Side chains at the interface of a minibinder and a Streptomyces anti-sigma-factor antagonist

One aspartate stands out on our target, an anti-sigma-factor antagonist from Streptomyces. It is the only acidic residue in a largely helical site, where most of its neighbors are small or hydrophobic.

Here is the target: MISAVPSPDDAEPPAAVPVVAEFERSGCWVVQAQGALDSDTVDPLYLAMWQAAACHDVVVLDAGAVTFGDSSFLGLLIQVHQQTRLRIAAPGTALRRLFSMAGVDAVLECHPTLEEALAAPR

And here is the starting design, a minibinder of 70 residues: SAFKEAARLLIFQNLLLFKIIVEGDYSRKTKERLAEAMQNNYERYLEEGEEELAKEQLELKEDFEKRAFN

The two are predicted to dock like this:
């Protein structure tokens, strides 16, 4: 009998903000990103990482929840790399493929996990 | 086309990385990695029939190798 009808009153609006969190850990400033990062969505991440690079010697981008990136995202990473010591934590398969195609992995410091990025020597 | 536009952006990113690597103090392994990426992209542009992009990429790779390994 009974078909379950979801309650619409508890629906959370979809909100995929590119920057989930920022915090200091292990002497690094961590910027946690999420979602698809392209020219339409990248600006809040750009601002967060630009500010982080101006204020901190080591910036870690936690990319574990990033599902897509394009040339706007790559350009951001290259710019931040020139300003501070940038580490990329937990890039997924899509990002690793993008990095390889662009050759940006030749200069970017990538780590499989956030914990490894935080533990890396300065 | 979308492929052509994406390829032009990747060539531009390769140019930026070229300047970073040549102006910096990077290992031979790092230089070889960028040259490998440039070669792979050249071959892909040929496979897609984009002869002009392939020529641009190959010239960029040869310029990079001349400056990076000398």
């Amino acid at each position: 009998m009974i078909s379950a009808v979801p309650s619409p009153d508890d629906a959370e609006p979809p909100a995929a903000v590119p920057v989930v969190a920022e915090f200091e850990r292990s002497g690094c400033w961590v910027v946690q990103a999420q979602g698809a990062l392209d020219s339409d969505t990248v600006d809040p991440l750009y601002l967060a990482m630009w500010q982080a690079a101006a204020c901190h010697d080591v910036v870690v981008l936690d990319a574990g929840a990033v599902t897509f990136g394009d040339s706007s995202f790559l350009g951001l990473l290259i710019q931040v790399h020139q300003q501070t010591r940038l580490r990329i934590a937990a890039p997924g398969t899509a990002l690793r493929r993008l990095f390889s195609m662009a050759g940006v992995d030749a200069v970017l410091e990538c780590h499989p996990t956030l914990e490894e990025a935080l533990a890396a020597p300065r | 086309s979308a492929f052509k536009e994406a390829a032009r952006l990747l060539i531009f990113q390769n140019l930026l990385l070229f300047k970073i690597i040549v102006e910096g103090d990077y290992s031979r392994k790092t230089k070889e990695r960028l040259a490998e990426a440039m070669q792979n992209n050249y071959e892909r542009y040929l496979e897609e029939g984009e002869e002009e992009l392939a020529k641009e990429q190959l010239e960029l790779k040869e310029d990079f190798e001349k400056r990076a390994f000398n």

That aspartate is Asp105, in a stretch of the target running from Ser100 to Val107. The target's Ser71, Leu74, Gly75, Ile78, His81 and Gln82 complete the site. Every complex we discuss is a computed model, so every outcome is a prediction, with no measurement behind it. Each variant is built from and compared with the best design so far, which we call the template.

Variant 1. We begin with isoleucine in place of Gln13, on the binder's first helix, and valine in place of Leu34, on its second. The starting design has no reliable placement on the target, so we cannot say what the old residues touch. The result is a large predicted gain, and this becomes the template. Ile13 rests against the target's Ser71 and Leu74, while Val34 only grazes Gly103 and Ala106. A hydrophobic side chain beside Leu74 plausibly helps, though either edit could contribute.

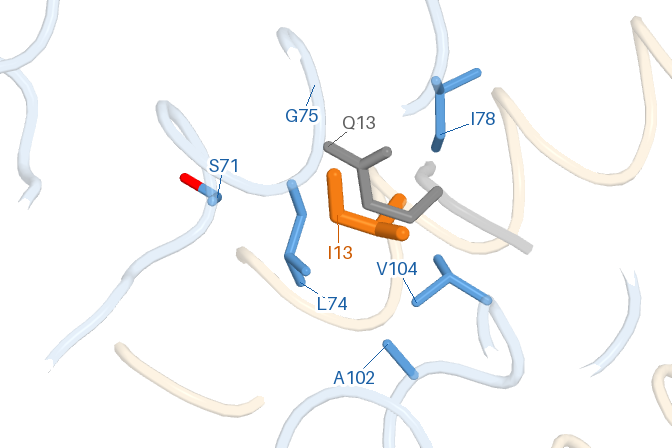
Isoleucine (orange) in place of Gln13 (gray), with target residues Ser71, Leu74, Ile78 and their neighbors in blue. Here and below, any dashes link polar atoms that lie close in one sampled model; the text counts only contacts that most of the models share.

Variant 2. Next comes lysine in place of Ile13, the residue lying against the target's Ser71 and Leu74. We get a large predicted loss and keep isoleucine. The binder can no longer be placed with confidence, probably because a charge is costly to bury against this mostly nonpolar surface.

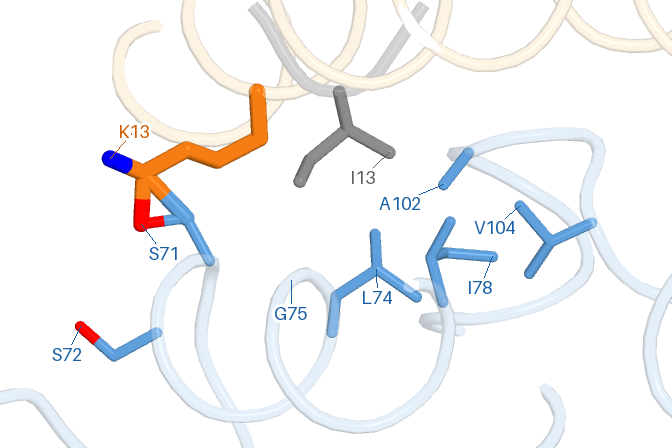
Lysine in place of Ile13, near the target's Ser71, Leu74 and Ile78.

Variant 3. On the second helix, consider isoleucine in place of Arg33. The arginine forms a salt bridge with the target's Asp105, hydrogen-bonds to the backbone and side chain of Ser100, and leans on Ala106. The predicted loss is large, so Arg33 stays. Isoleucine keeps only the Ala106 contact, and the binder's Ile20 parts from the target's Val107. The likely cost is the polar network, which a hydrocarbon side chain cannot supply.

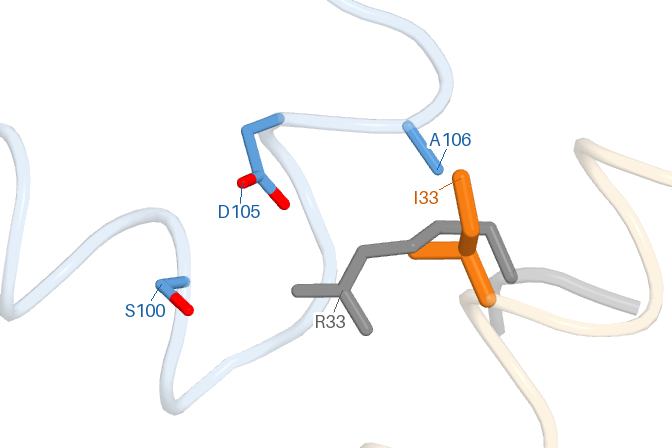
Isoleucine in place of Arg33, with the target's Ser100, Asp105 and Ala106.

Variant 4. The first helix now takes glutamine in place of Leu9 and tyrosine in place of Leu17. Leu9 touches the target's Ser71, and Leu17 nestles among Ile78, Gly103, Val104 and Val107. Together they bring a large predicted loss, and neither is kept. Gln9 skims the target's Asp70 and Ser71. Tyr17 hydrogen-bonds to the Ala102 backbone and contacts Ala102 and Val104, but gives up leucine's other partners. The binder's Leu16 and Ile20 also lose Ile78 and Val107, respectively, suggesting that the ring may disturb the surrounding fit.

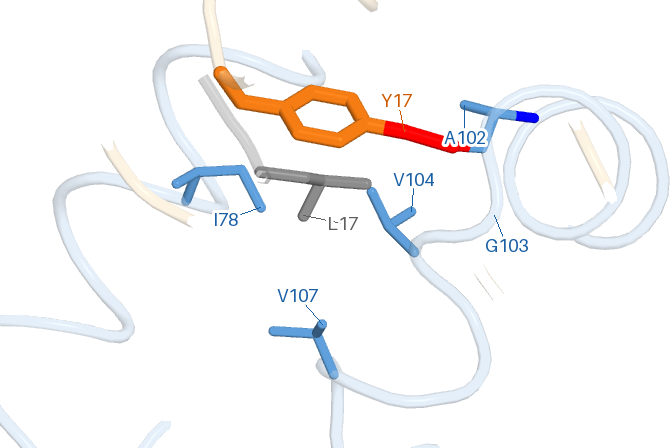
Tyrosine in place of Leu17, among the target's Ile78, Ala102, Val104 and Val107.

Variant 5. Here we have leucine in place of Ile20, on the first helix, and serine in place of Thr30, on the second. Ile20 meets the target's Ile78, Gln82 and Val107, while Thr30 meets Ala106. This is a predicted gain, and both edits enter the template. Leu20 trades Ile78 for His81, and Ser30 stays against Ala106 while adding a hydrogen bond to its backbone. The new bond, the shifted packing or both may be responsible.

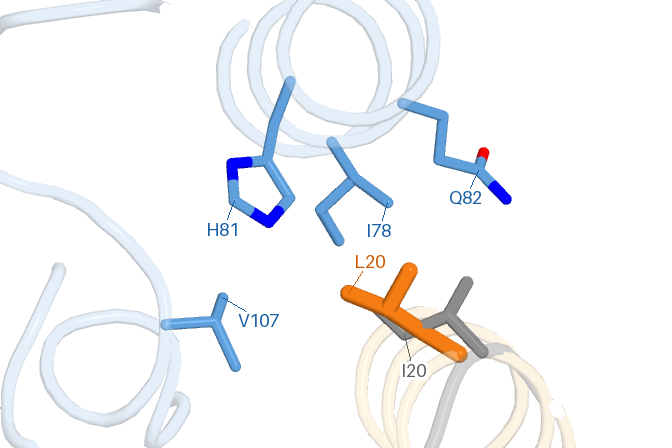
Leucine in place of Ile20, beside the target's Ile78, His81, Gln82 and Val107.

Variant 6. Take phenylalanine in place of Leu17, with leucine in place of Ala37. Leu17 sits among the target's Ile78, Gly103, Val104 and Val107, and Ala37, on the second helix, lightly brushes Ser100 through Gly103. A large predicted loss follows, leaving the template as it is. No dependable arrangement of the complex emerges. Both edits add bulk close to the target, so crowding is a reasonable guess.

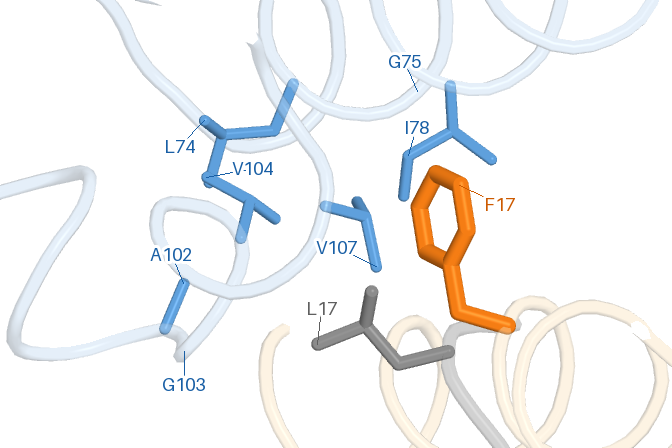
Phenylalanine in place of Leu17, overlaid on the template's pose near the target's Ile78, Gly103, Val104 and Val107.

Variant 7. This one carries glutamate in place of Leu20 and glycine in place of Arg44. Leu20 contacts the target's His81, Gln82 and Val107, and Arg44, on the second helix, lies against Met101. The pair is dropped after a large predicted loss. Glu20 hydrogen-bonds to His81 and still touches Val107, but Gly44 makes no lasting contact. The binder's Leu17 loses Ile78, while its Tyr26 and Ser30 lose their hydrogen bonds to the target. A charge may unsettle this cluster, and glycine may weaken the helix.

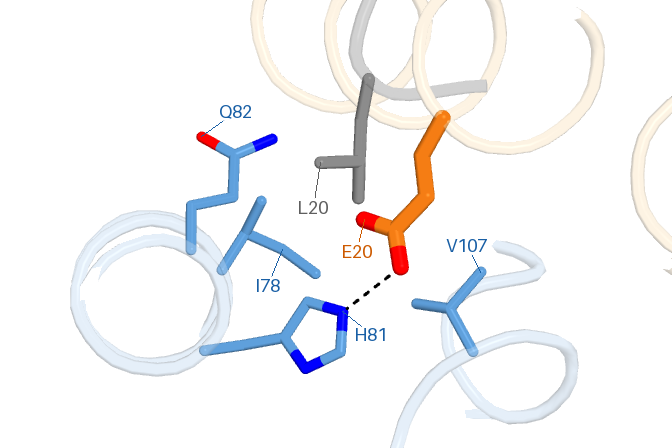
Glutamate in place of Leu20, with the target's Ile78, His81, Gln82 and Val107.

Variant 8. What about alanine in place of Leu10, a first-helix residue that covers the target's Met101 and Ala102? This edit alone produces a large predicted loss, so leucine remains. Ala10 has no persistent contact, and the binder's Arg44 comes away from Met101 too. Leucine's reach seems necessary to hold this part of the interface together.

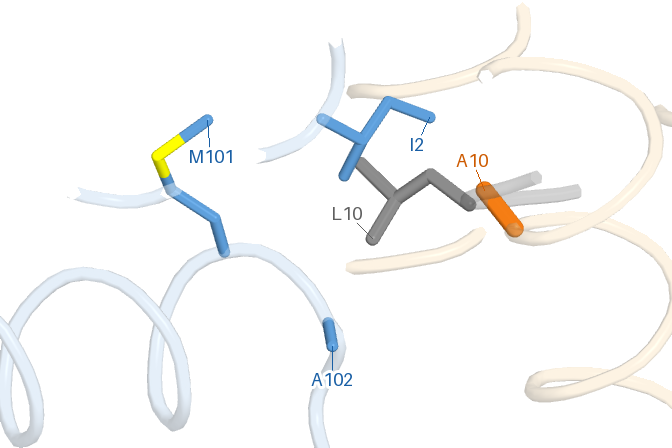
Alanine in place of Leu10, near the target's Ile2, Met101 and Ala102.

Variant 9. Next door we have serine in place of Leu9, which leans on the target's Ser71. The outcome is a predicted gain, and Ser9 joins the template. It hardly reaches Ser71, so the contacts offer no clear explanation. Perhaps a small polar residue is better suited to the rim of the interface.

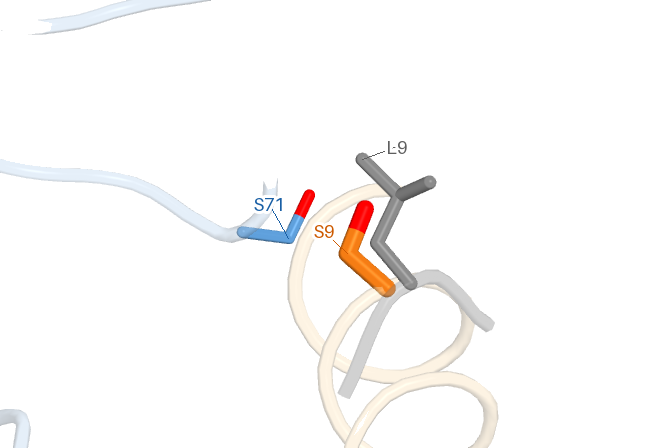
Serine in place of Leu9, beside the target's Ser71.

Variant 10. Now we pair alanine in place of Ser9 with methionine in place of Ile13. Ser9 just brushes the target's Ser71, whereas Ile13 sits against Ser71 and Leu74. We see a large predicted loss and retain neither edit. Ala9 is as marginal a contact as serine, Met13 keeps only Leu74, and the binder's Leu16 separates from Ile78. Flexible methionine may fit less snugly than branched isoleucine, although the alanine could share the blame.

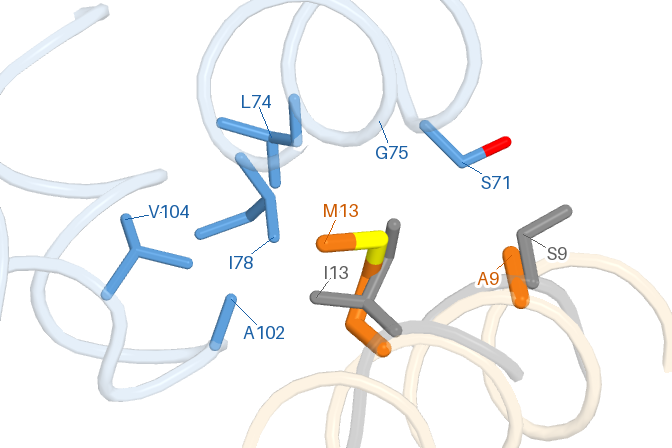
Methionine in place of Ile13 and alanine in place of Ser9, with the target's Ser71, Leu74 and Ile78.

Variant 11. The edits here are asparagine in place of Ile13 and tyrosine in place of Arg33. Ile13 contacts the target's Ser71 and Leu74, and Arg33 engages Ser100, Asp105 and Ala106. The template stands, because the predicted loss is large. Asn13 keeps both partners and hydrogen-bonds to the Ser71 backbone. Tyr33 lies across Gly103, Asp105 and Ala106, hydrogen-bonding to the aspartate. The binder's Ile21 picks up Val107, but its Ser30 leaves Ala106. The new bonds apparently cannot repay the loss of isoleucine's nonpolar surface and arginine's network.

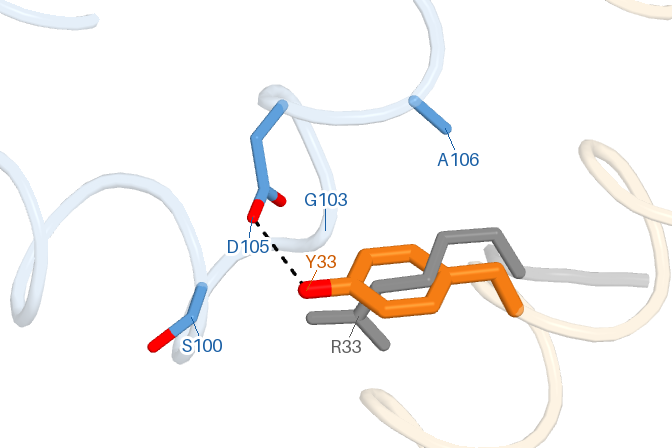
Tyrosine in place of Arg33, facing the target's Ser100, Gly103, Asp105 and Ala106.

Variant 12. Consider arginine in place of Leu15, a first-helix residue with no consistent target contact. The prediction is essentially unchanged, and the template keeps leucine. Arg15 does not engage the target either, which probably explains why so different a side chain is tolerated.

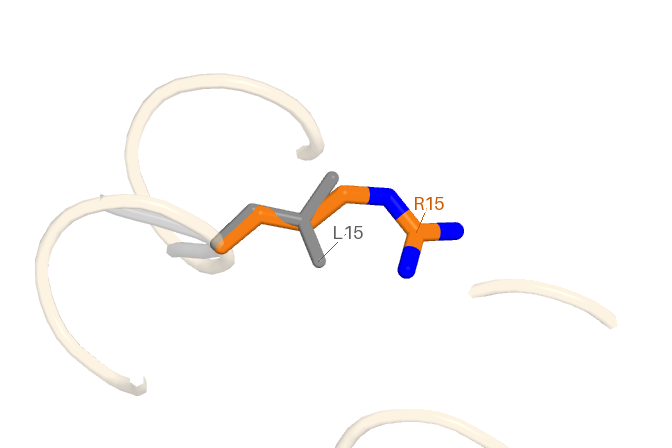
Arginine in place of Leu15, with no target residue near enough to show.

Variant 13. We turn to alanine in place of Leu17 and leucine in place of Val34. Leu17 touches the target's Ile78, Gly103, Val104 and Val107, while Val34 grazes Gly103 and Ala106. Out comes a large predicted loss, and both edits are set aside. Ala17 scarcely reaches Val107, and Leu34 settles against Gly103. The binder's Ile21 and Arg33 add packing with Val107 and Asp105, respectively, but its Leu20 loses His81. A gap left at position 17 probably outweighs the additions.

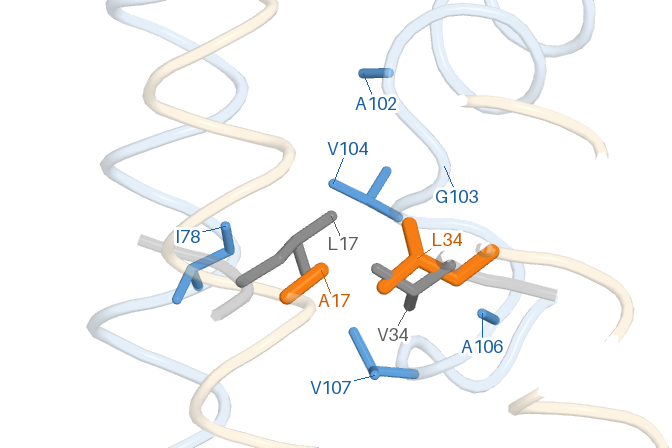
Alanine in place of Leu17 and leucine in place of Val34, near the target's Ile78, Gly103, Val104 and Val107.

Variant 14. This combines alanine in place of Leu10 with phenylalanine in place of Leu20. The first leucine covers the target's Met101 and Ala102, and the second meets His81, Gln82 and Val107. It gives a large predicted loss and goes no further. The binder's position becomes uncertain. Since Ala10 is already costly alone, we cannot judge the phenylalanine separately.

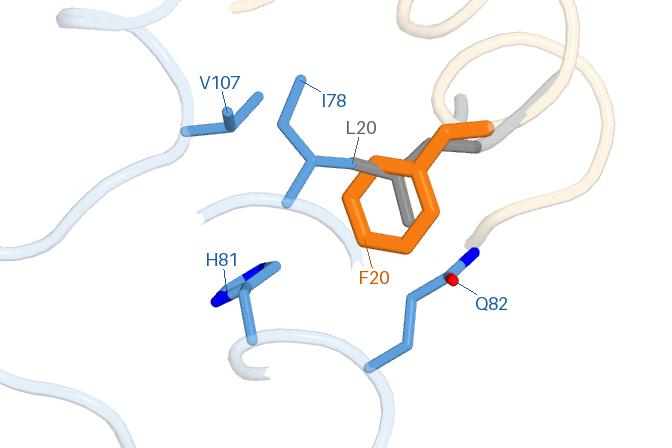
Phenylalanine in place of Leu20, with the target's Ile78, His81, Gln82 and Val107.

Variant 15. Now take threonine in place of Tyr26, in the loop between the binder's helices, and isoleucine in place of Arg33. Tyr26 hydrogen-bonds to the target's His81 and rests on Val107, while Arg33 holds Ser100, Asp105 and Ala106. With a large predicted loss, neither edit is carried forward. The model offers no trustworthy placement. Ile33 is damaging by itself, and removing the tyrosine may compound the harm.

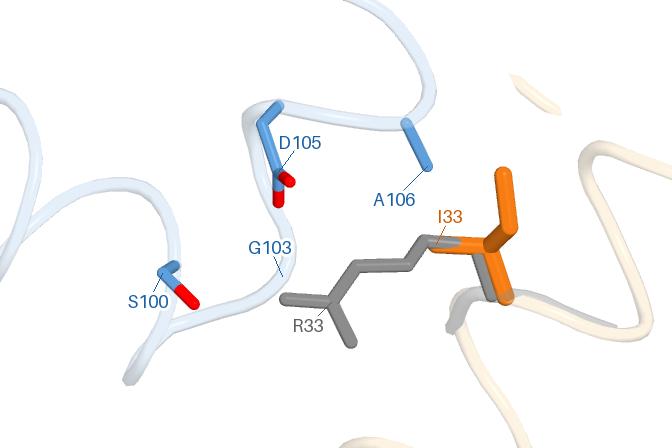
Isoleucine in place of Arg33, overlaid on the template's pose beside the target's Ser100, Gly103, Asp105 and Ala106.

Variant 16. Here alanine in place of Leu17 comes with isoleucine in place of Ser30. Leu17 occupies the target's patch of Ile78, Gly103, Val104 and Val107, and Ser30 bonds to the Ala106 backbone. The predicted loss is large, and the template holds. Ala17 only skims Ala102 and Val104, and Ile30 touches Val107 instead of Ala106. The binder's Phe12 gains the target's Ser71, and its Ile13 gains Leu98 and Ala102, but its Leu10, Leu16 and Leu20 lose Ala102, Ile78 and His81, respectively. This suggests that the first helix shifts into a poorer fit.

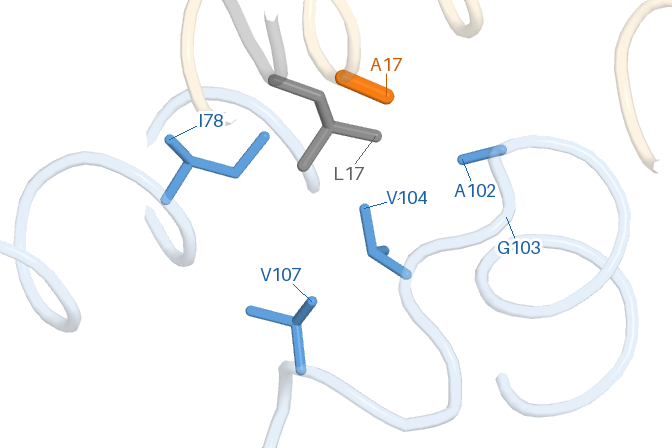
Alanine in place of Leu17, among the target's Ile78, Ala102, Val104 and Val107.

The best design overall is therefore variant 9, a large predicted gain over the start, with a confidently modeled interface. It carries forward Ser9, Ile13, Leu20, Ser30 and Val34.

Here is its sequence: SAFKEAARSLIFINLLLFKLIVEGDYSRKSKERVAEAMQNNYERYLEEGEEELAKEQLELKEDFEKRAFN

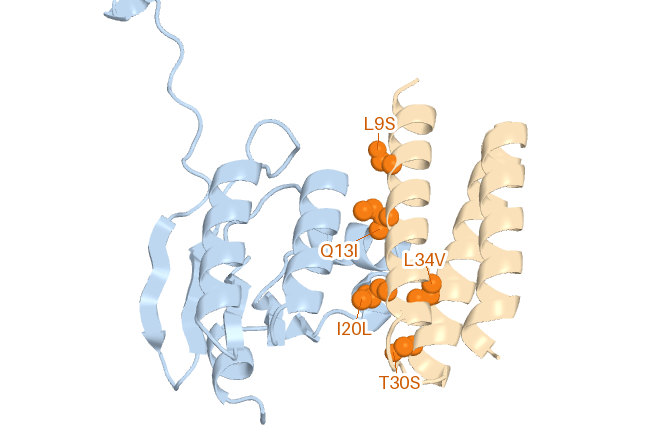
The final complex, with the target pale blue, the binder pale orange and side chains that differ from the start as orange spheres.

So what does this target want? The predictions favor branched hydrophobic side chains along the binder's first helix: Leu10 on the target's Met101 and Ala102, Ile13 on Ser71 and Leu74, Leu16 on Ile78, Leu17 among Ile78, Gly103, Val104 and Val107, and Leu20 against His81, Gln82 and Val107.

Beside that stripe they favor polar partners, most clearly the binder's Arg33, which ties together the target's Asp105 and Ser100. The binder's Tyr26 bonds to His81, and its Arg44 rests on Met101. Its Asn14, Ser30 and Asn41 bond to the target backbone at Ala102, Ala106 and Met101, respectively, though neither asparagine is varied here. At the margins, binder position 9 does better with serine than leucine, and position 15 accepts arginine.

The predictions argue most directly against shrinking the binder's Leu10, putting lysine at 13 or exchanging Arg33 for isoleucine. Paired edits also caution against alanine or an aromatic ring at 17, methionine or asparagine at 13, and glutamate at 20. In these models, a new hydrogen bond is a poor trade when it costs the hydrophobic fit.